The target, two-component response regulator 24-like from malvids: MASPSTRSYHGCDKDSDGSKRGKLSVLIVDENVLVCRVHEMLVSKLKVAKELLTETATDGKEALDLHLSGSSFDVILMEMDLPIMDGPEVTKKLRAMGVKSIIVGVTSRDSKVDREAFMAAGLDVWLEKPLTAHKLKSVVEALEKK

The starting design, a 91-residue minibinder: MKELMKEILNKEIKFGFVKDKKDLKEFAKQLEKGEVDPKKRVKEANKKNYKKYKNSDDAEEYKEFIEDRLKKSKGDIMTIVYSLKEFIDEN

Co-folded model of the target and the binder:
């Protein structure tokens, strides 16, 4: 019988029910390794899939290189302030490549100008740090629109 | 992941940013209530500790620790402190 793969990781059109793929893949991009670990922990408490797979990157070029090497993710948590290549730049490049992931900004930036610039680059959701379970409901809502 | 949290908590105590686990949980509560500025607390702790550690066997480690803490945003400090409190509560 044919392979179970029916589409790319862009967006989440498969339920986590036992009759469908139960995996959610998340890329967490933040220069602070401890923040990445905390964000992994917070995401792991979401109950949107049977299995959660996470990866981390500490700069924008690393995040881009993961995609160039063939990795894909359902959700990307992206800091705006990243070394080497910042969040808006890497987001724009990912969208130009056809990446359809839900890209969530998780940042200490709090200005309207910064929010608008990141959204214009292709961001789906803007969240201010600290990331919390309550704020992650916006990510769940974005997944459910699929 | 638990080993990383344990190491970070141990450094917070070692370098005198909190006295113990109880003090860390109190700091988290103060942050939640808006009663303390985490950036100001890092600066004040450094003022108290800098001379103690700069001439010790721990000088390099202290320098790395405090430079990292001084550059962190308010949101990052709060993220770390809240996660340490949760770690303590679970272990």
């Amino acid at each position: 019988m044919a392979s179970p793969s029916t589409r790319s990781y862009h967006g989440c059109d498969k339920d986590s029910d036992g009759s469908k793929r139960g995996k959610l893949s998340v890329l967490i991009v933040d220069e602070n390794v401890l923040v990445c670990r905390v964000h992994e922990m917070l995401v792991s408490k979401l109950k949107v899939a049977k299995e959660l797979l996470t990866e981390t990157a500490t700069d924008g070029k690393e995040a881009l290189d993961l995609h160039l090497s063939g990795s894909s993710f359902d959700v990307i948590l992206m800091e705006m302030d990243l070394p080497i290549m910042d969040g808006p730049e890497v987001t724009k490049k990912l969208r130009a490549m056809g990446v359809k992931s839900i890209i969530v900004g998780v940042t200490s930036r709090d200005s309207k100008v910064d929010r608008e610039a990141f959204m214009a680059a292709g961001l789906d959701v803007w969240l201010e740090k600290p990331l919390t379970a309550h704020k992650l409901k916006s990510v769940v809502e974005a997944l459910e629109k699929k | 992941m638990k080993e990383l949290m344990k190491e970070i908590l141990n450094k917070e105590i070692k370098f005198g940013f909190v006295k113990d686990k109880k003090d860390l949980k109190e700091f988290a509560k103060q942050l939640e209530k808006g009663e303390v500025d985490p950036k100001k607390r890092v600066k004040e702790a450094n003022k108290k500790n800098y001379k103690k550690y700069k001439n010790s066997d721990d000088a390099e480690e202290y320098k790395e620790f405090i430079e990292d803490r001084l550059k962190k945003s308010k949101g990052d400090i709060m993220t770390i402190v809240y996660s340490l409190k949760e770690f303590i509560d679970e272990n």

The site combines a helical face of the target, carrying Leu34, Val35, Arg37, Val38 and Lys45, with the loop residues Ser108, Lys129 and Pro130. The starting binder meets it mainly through helices 1 and 5. All structures and mutation effects here come from computational prediction, not measurement.

Each variant is built on the template, the best design so far, which is initially the starting design. Mutations are always in the binder, and carry forward only where stated.

## Variant 1

Q: Leu4 rests on target Leu34 and Arg37, Thr79 touches target Val38, and Glu86 forms a salt bridge with target Lys45. What happens with Leu4 to Phe, Thr79 to Val and Glu86 to Leu?

A: The variant scores below the template and has no reliable predicted pose. Added bulk, a lost hydroxyl or a lost charge could each be responsible.

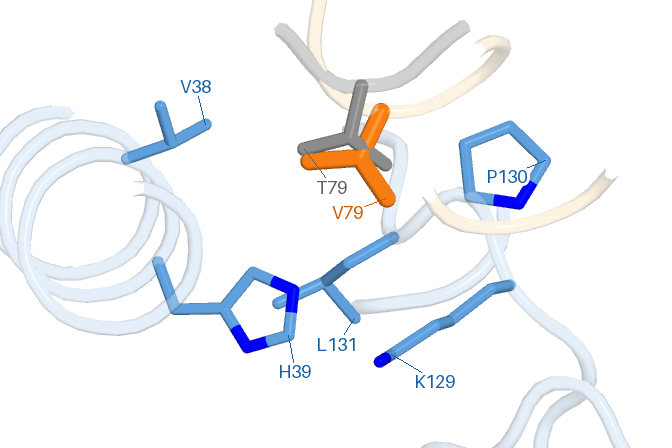
Thr79 to Val near target Val38, Pro130 and Leu131, with the old side chain gray, the new one orange and target residues blue. These views use one predicted model apiece and draw its polar contacts as dashes; the description keeps to bonds found in a majority of the models.

## Variant 2

Q: Asp76, in helix 5, touches target Val35 and pairs with target Lys129, but also lies near the target's like-charged Asp30. How does Asp76 to Lys fare?

A: It underperforms badly in silico, and the binder cannot be placed with confidence. Reversing the charge probably turns attraction to target Lys129 into repulsion, outweighing any relief near Asp30.

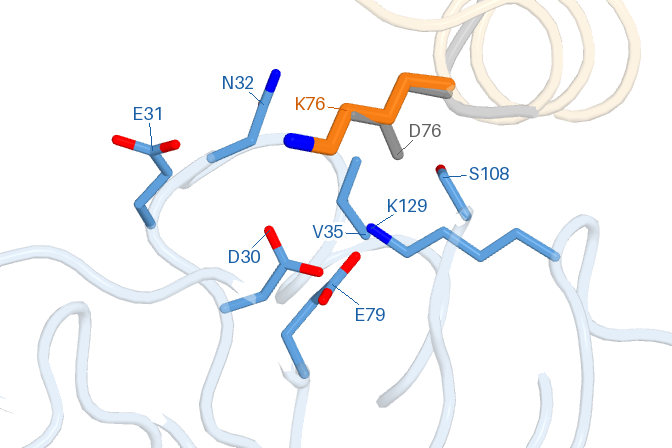
Asp76 to Lys, laid onto the template's pose, with target Asp30, Val35 and Lys129.

## Variant 3

Q: Asp68, in helix 4, makes no stable contact with the target. What does Asp68 to Gln do?

A: The variant scores about level with the template. Gln68 only grazes target Leu34. Elsewhere, binder Met5 and Lys72 gain contacts while Met1 and Thr79 lose some, with no apparent net benefit.

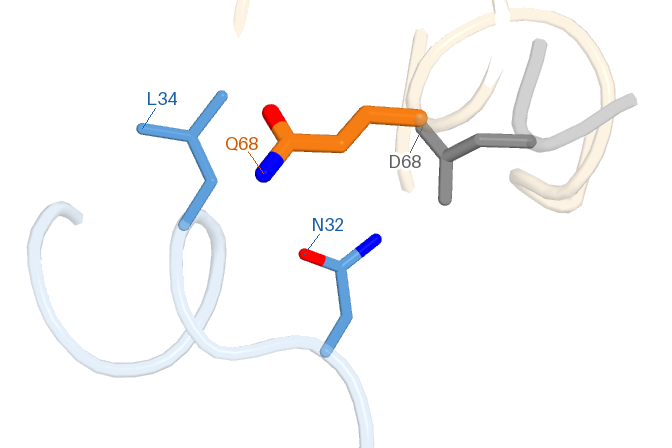
Asp68 to Gln beside target Asn32 and Leu34.

## Variant 4

Q: Asn49 sits in helix 3 without a lasting target contact. What follows from Asn49 to Ser?

A: The result is essentially unchanged. Ser49 is also away from the target, which likely explains the tolerance, although a few contacts shift elsewhere.

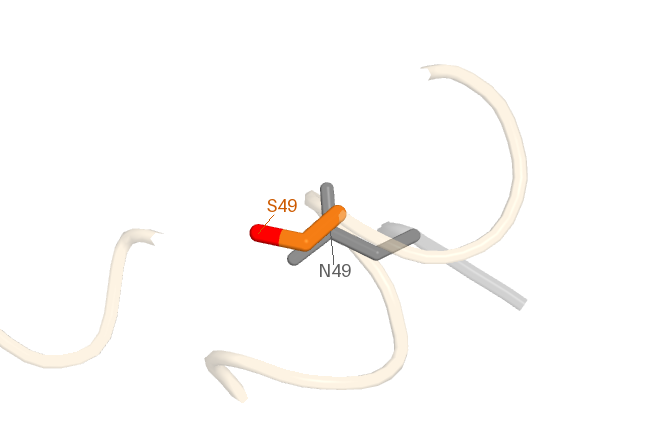
Asn49 to Ser, with no target residue close enough to draw.

## Variant 5

Q: Ile80, in helix 5, lies against target Leu34. How does Ile80 to Leu compare?

A: The two designs roughly tie in silico. Leu80 still meets target Leu34, suggesting that either of these equally sized hydrophobic side chains can cover it.

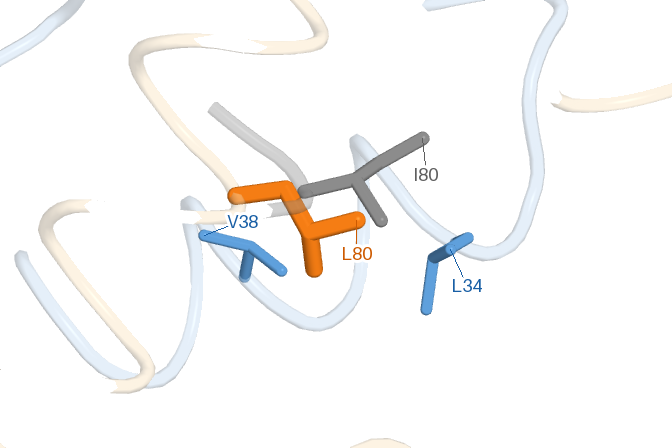
Ile80 to Leu with target Leu34 and Val38.

## Variant 6

Q: Thr79, in helix 5, touches target Val38. What does Thr79 to Val do on its own?

A: It underperforms the template in silico, leaving the pose uncertain. Valine has nearly the same shape but replaces a hydroxyl with a methyl, so the hydroxyl may have a polar role that the Val38 contact does not reveal. This mutation may also have contributed to the result of variant 1.

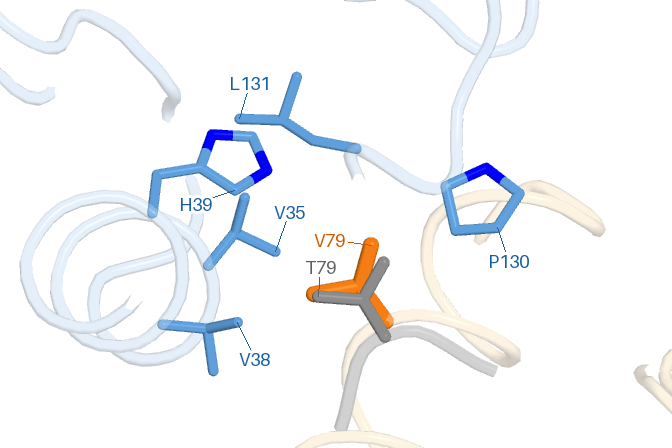
Thr79 to Val among target Val35, Val38, His39, Pro130 and Leu131.

## Variant 7

Q: Met5 touches target Leu34, Asp68 has no stable target partner, and Asp76 engages target Val35 and Lys129. What comes of Met5 to Tyr, Asp68 to Trp and Asp76 to Gly?

A: This combination scores far below the template, with no dependable pose. Glycine removes the salt-bridging side chain and tends to destabilize helices, though the two new aromatic rings may share the blame.

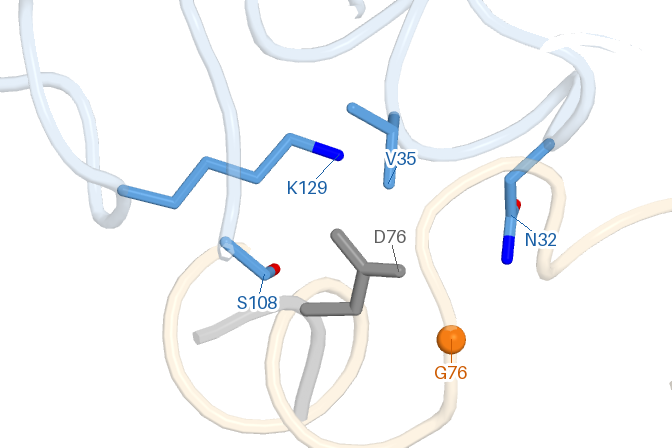
Asp76 to Gly, laid onto the template's pose, near target Val35 and Lys129.

## Variant 8

Q: Met1, at the binder's N-terminus, leans on target Arg37. What is the effect of Met1 to Arg?

A: The variant performs on a par with the template in silico. Arg1 lies against target Met41 instead, so the chain end seems flexible enough to accommodate another long side chain.

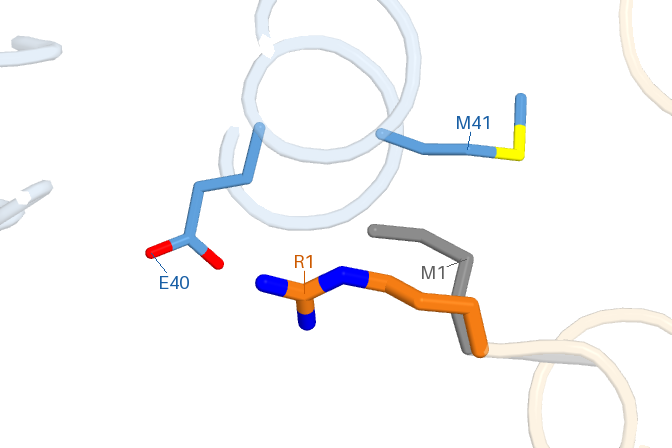
Met1 to Arg near target Glu40 and Met41, with the old binder laid onto the new pose.

## Variant 9

Q: Asp76 contacts both the hydrophobic Val35 and the charged Lys129 of the target. How does Asp76 to Leu turn out?

A: It scores below the template, and its placement is unreliable. Leucine could suit target Val35 but cannot form a salt bridge. A neutral residue costs less here than the lysine of variant 2, consistent with a preference for negative charge.

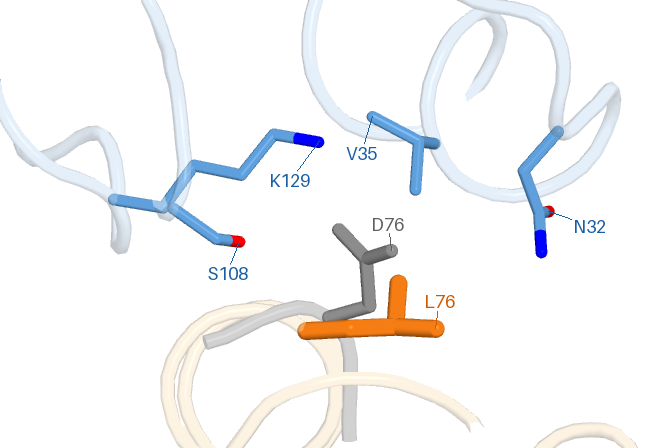
Asp76 to Leu with target Asn32, Val35, Ser108 and Lys129.

## Variant 10

Q: Asp68 and Arg69, in helix 4, lack stable target contacts, while Tyr82, in helix 5, rests on target Pro130. What results from Asp68 to Gln, Arg69 to Tyr and Tyr82 to Leu?

A: The variant outperforms the template in silico, and all three mutations carry forward. Leu82 keeps the contact with target Pro130, and neither Gln68 nor Tyr69 settles on the target, so the contacts do not explain the gain. Asp68 to Gln was neutral alone, which points to the other mutations or to the combination.

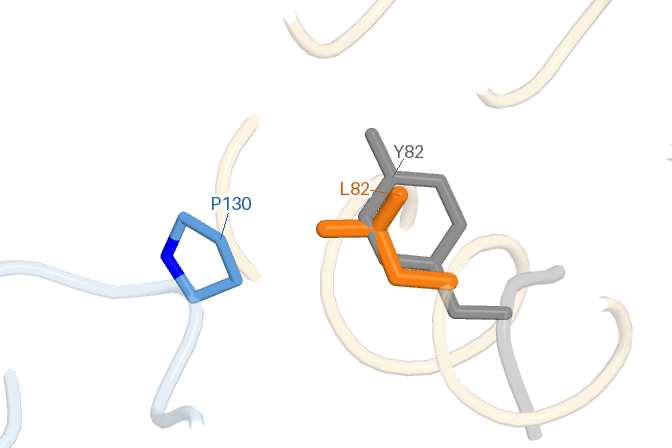
Tyr82 to Leu against target Pro130.

## Variant 11

Q: In the new template, Asp76 engages target Val35 and Lys129, Ser83 touches target Val38, and Glu86 brushes target Leu42 and Lys45. What about Asp76 to Ser, Ser83 to Glu and Glu86 to Arg?

A: Together they score far below the template and yield no trustworthy pose. Plausible causes include the lost salt bridge, a new charge beside target Val38, and a positive residue near target Lys45.

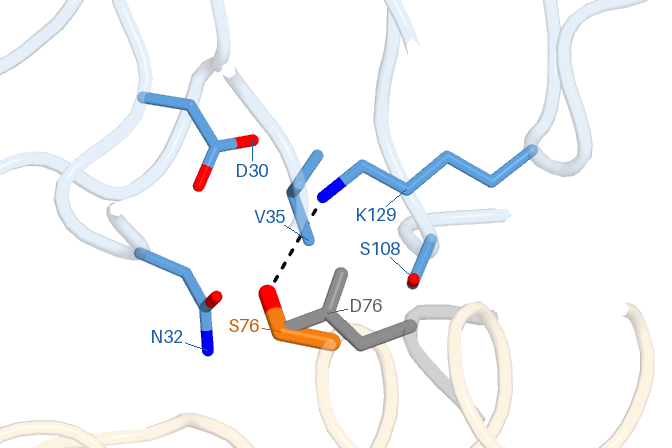
Asp76 to Ser near target Asp30, Val35 and Lys129.

## Variant 12

Q: Leu4, in helix 1, sits against target Leu34 and Arg37. How does Leu4 to Arg perform?

A: In silico it underperforms the template, and no pose is well defined. Arginine probably covers the hydrophobic surface less well and brings a like charge close to target Arg37.

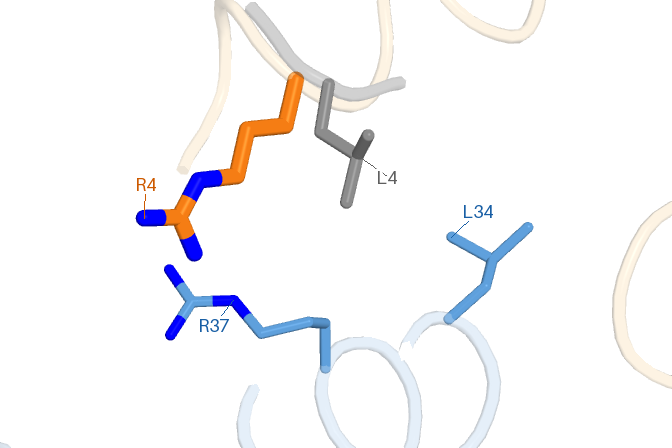
Leu4 to Arg, laid onto the template's pose, with target Leu34 and Arg37.

## Variant 13

Q: Glu12, in helix 1, has no persistent target contact. What happens with Glu12 to Met?

A: The variant scores above the template and replaces it. Met12 stays off the target, but binder Met1 now reaches target Val38, Tyr69 meets target Leu34, and the Gly75 backbone hydrogen-bonds to target Ser108. Thr79 loses a contact with target Pro130. The benefit may be indirect, through a change in how the binder's helices sit together.

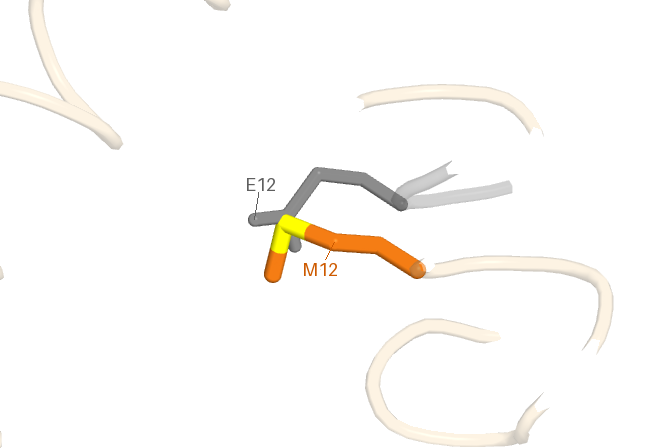
Glu12 to Met, with no target residue near enough to show.

## Variant 14

Q: Lys72, in the loop before helix 5, lightly brushes target Asn32. What does Lys72 to Met do?

A: It outperforms the template in silico by a wide margin and is carried forward. Met72 lies against both Asn32 and Leu34 of the target, and an uncharged, flexible side chain likely suits this edge of the hydrophobic patch better than lysine.

The binder's N-terminal contacts also shift along the target helix. Met1 leaves target Arg37 and Val38 and gains Glu40, Leu4 trades target Leu34 for Val38, and Met5 reaches target Met41.

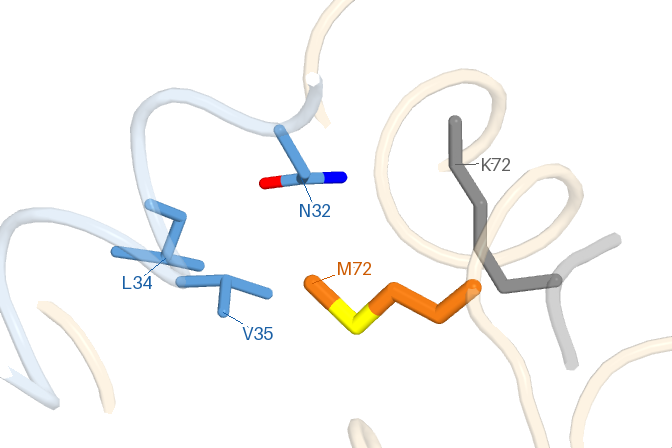
Lys72 to Met with target Asn32, Leu34 and Val35.

## Variant 15

Q: Glu7, in helix 1, forms a salt bridge with target Arg37. What follows from Glu7 to Asp?

A: The variant scores about the same as the template. The shorter Asp7 no longer holds a target contact, which suggests that this salt bridge contributes little, as is common for ion pairs exposed to water.

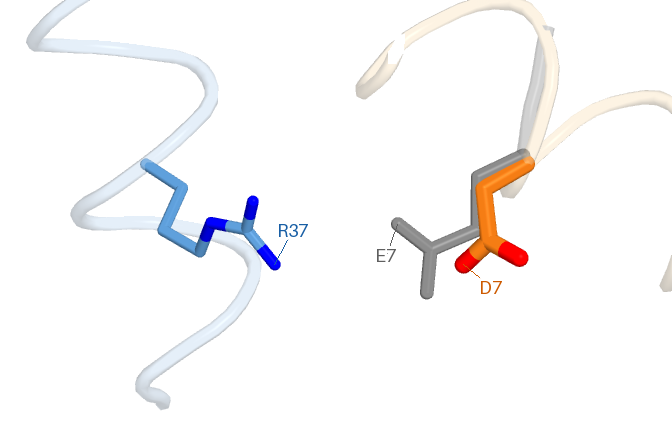
Glu7 to Asp beside target Arg37.

## Variant 16

Q: Ser73 hydrogen-bonds to target Ser108, Gly75 skims target Ser108, Lys129 and Pro130, and Asp76 engages target Val35 and Lys129. How do Ser73 to Pro, Gly75 to Asp and Asp76 to Glu fare together?

A: They underperform the template sharply in silico. Pro73 loses the hydrogen bond, and Asp75 presses against target Ser108 and Lys129. Glu76 keeps the salt bridge and adds a hydrogen bond to target Asn32, but lies near the target's Glu79 as well as Asp30. Binder Leu4 and Thr79 also part from target Val38 and Leu131, respectively. Crowding, excess negative charge and the missing serine hydroxyl could all contribute.

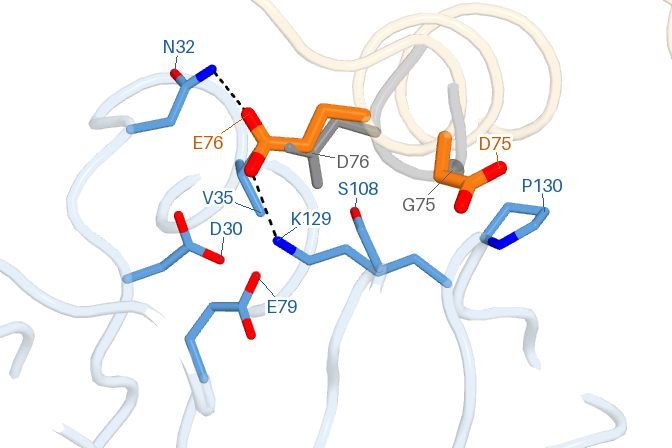
Asp76 to Glu and Gly75 to Asp among target Asp30, Asn32, Glu79, Ser108 and Lys129.

## Variant 17

Q: Arg41, in helix 3, has no stable target contact, Gly75 grazes target Ser108, Lys129 and Pro130, and Ile80 touches target Leu34. What comes of Arg41 to Lys, Gly75 to Ala and Ile80 to Val?

A: Although chemically conservative, the set scores far below the template. Ala75 meets target Lys129, while Val80 leaves target Leu34 and only brushes Val38. Binder Leu4, Glu7 and Met72 lose contacts too. Adding a methyl at position 75 while shortening residue 80 may unseat helix 5, but no single cause is isolated.

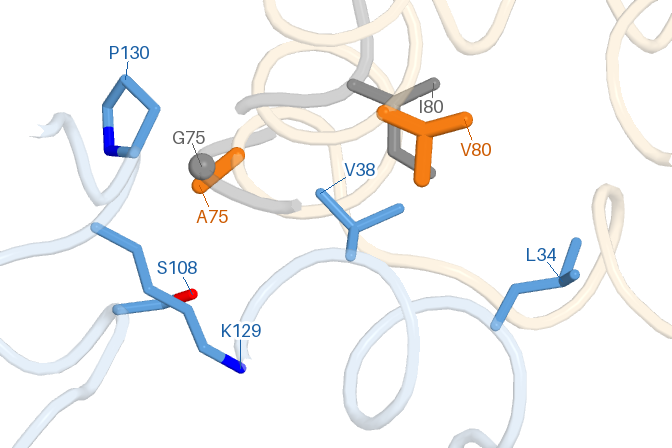
Gly75 to Ala and Ile80 to Val with target Leu34, Val38, Ser108, Lys129 and Pro130.

## Variant 18

Q: Met1 touches target Glu40 and Met41, Leu4 touches target Arg37 and Val38, and Met72 touches target Asn32 and Leu34. What results from Met1 to Trp, Leu4 to Asp and Met72 to Leu?

A: The variant underperforms the template in silico. Of those target partners, Trp1 keeps only Met41, Asp4 only Arg37, and Leu72 only Asn32. Reduced coverage of target Leu34 and Val38 is a likely reason, though the three effects cannot be separated.

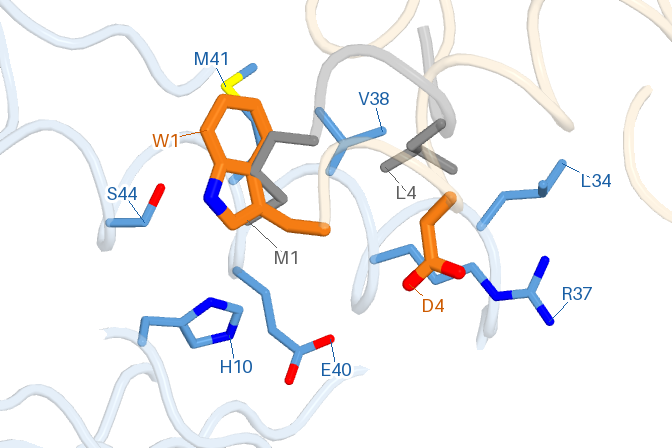
Met1 to Trp and Leu4 to Asp near target Arg37, Val38, Glu40 and Met41.

## The resulting design

The best design overall is variant 14: MKELMKEILNKMIKFGFVKDKKDLKEFAKQLEKGEVDPKKRVKEANKKNYKKYKNSDDAEEYKEFIEQYLKMSKGDIMTIVLSLKEFIDEN

It scores far above the starting design and has a confidently predicted interface. It carries Glu12 to Met, Asp68 to Gln, Arg69 to Tyr, Lys72 to Met and Tyr82 to Leu.

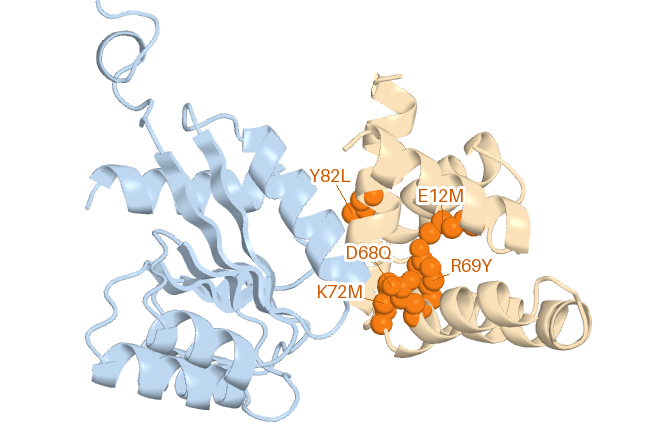
The final complex, with the target pale blue, the binder pale orange and side chains that differ from the start as orange spheres.

## What this target wants

The predictions favor broad, largely hydrophobic coverage of the target's helical face. Binder Ile8, Gln68, Tyr69, Met72 and Ile80 surround target Leu34, Leu4 covers target Arg37 and Val38, and Met1 and Met5 meet target Met41. Methionine at binder position 72 gives the largest single gain, and position 80 accepts isoleucine or leucine. Away from the interface, methionine is favored over glutamate at position 12.

Against the target's loops, the predictions favor more specific chemistry. Binder Asp76 pairs with target Lys129, Ser73 hydrogen-bonds to target Ser108, and Thr79 hydrogen-bonds to the backbone of target Leu131, which may explain why valine is a poor substitute. Binder Met78 and Leu82 add hydrophobic cover over target Pro130. At the edge, binder Glu86 and Glu90 pair with target Lys45, though neither is tested alone, while the Glu7 salt bridge appears dispensable.

The predictions disfavor a positive or hydrophobic residue at binder position 76, valine at 79 and arginine at 4. Both variants that enlarge Gly75 also score far below their template, so keeping glycine there is prudent, although other mutations accompany it each time.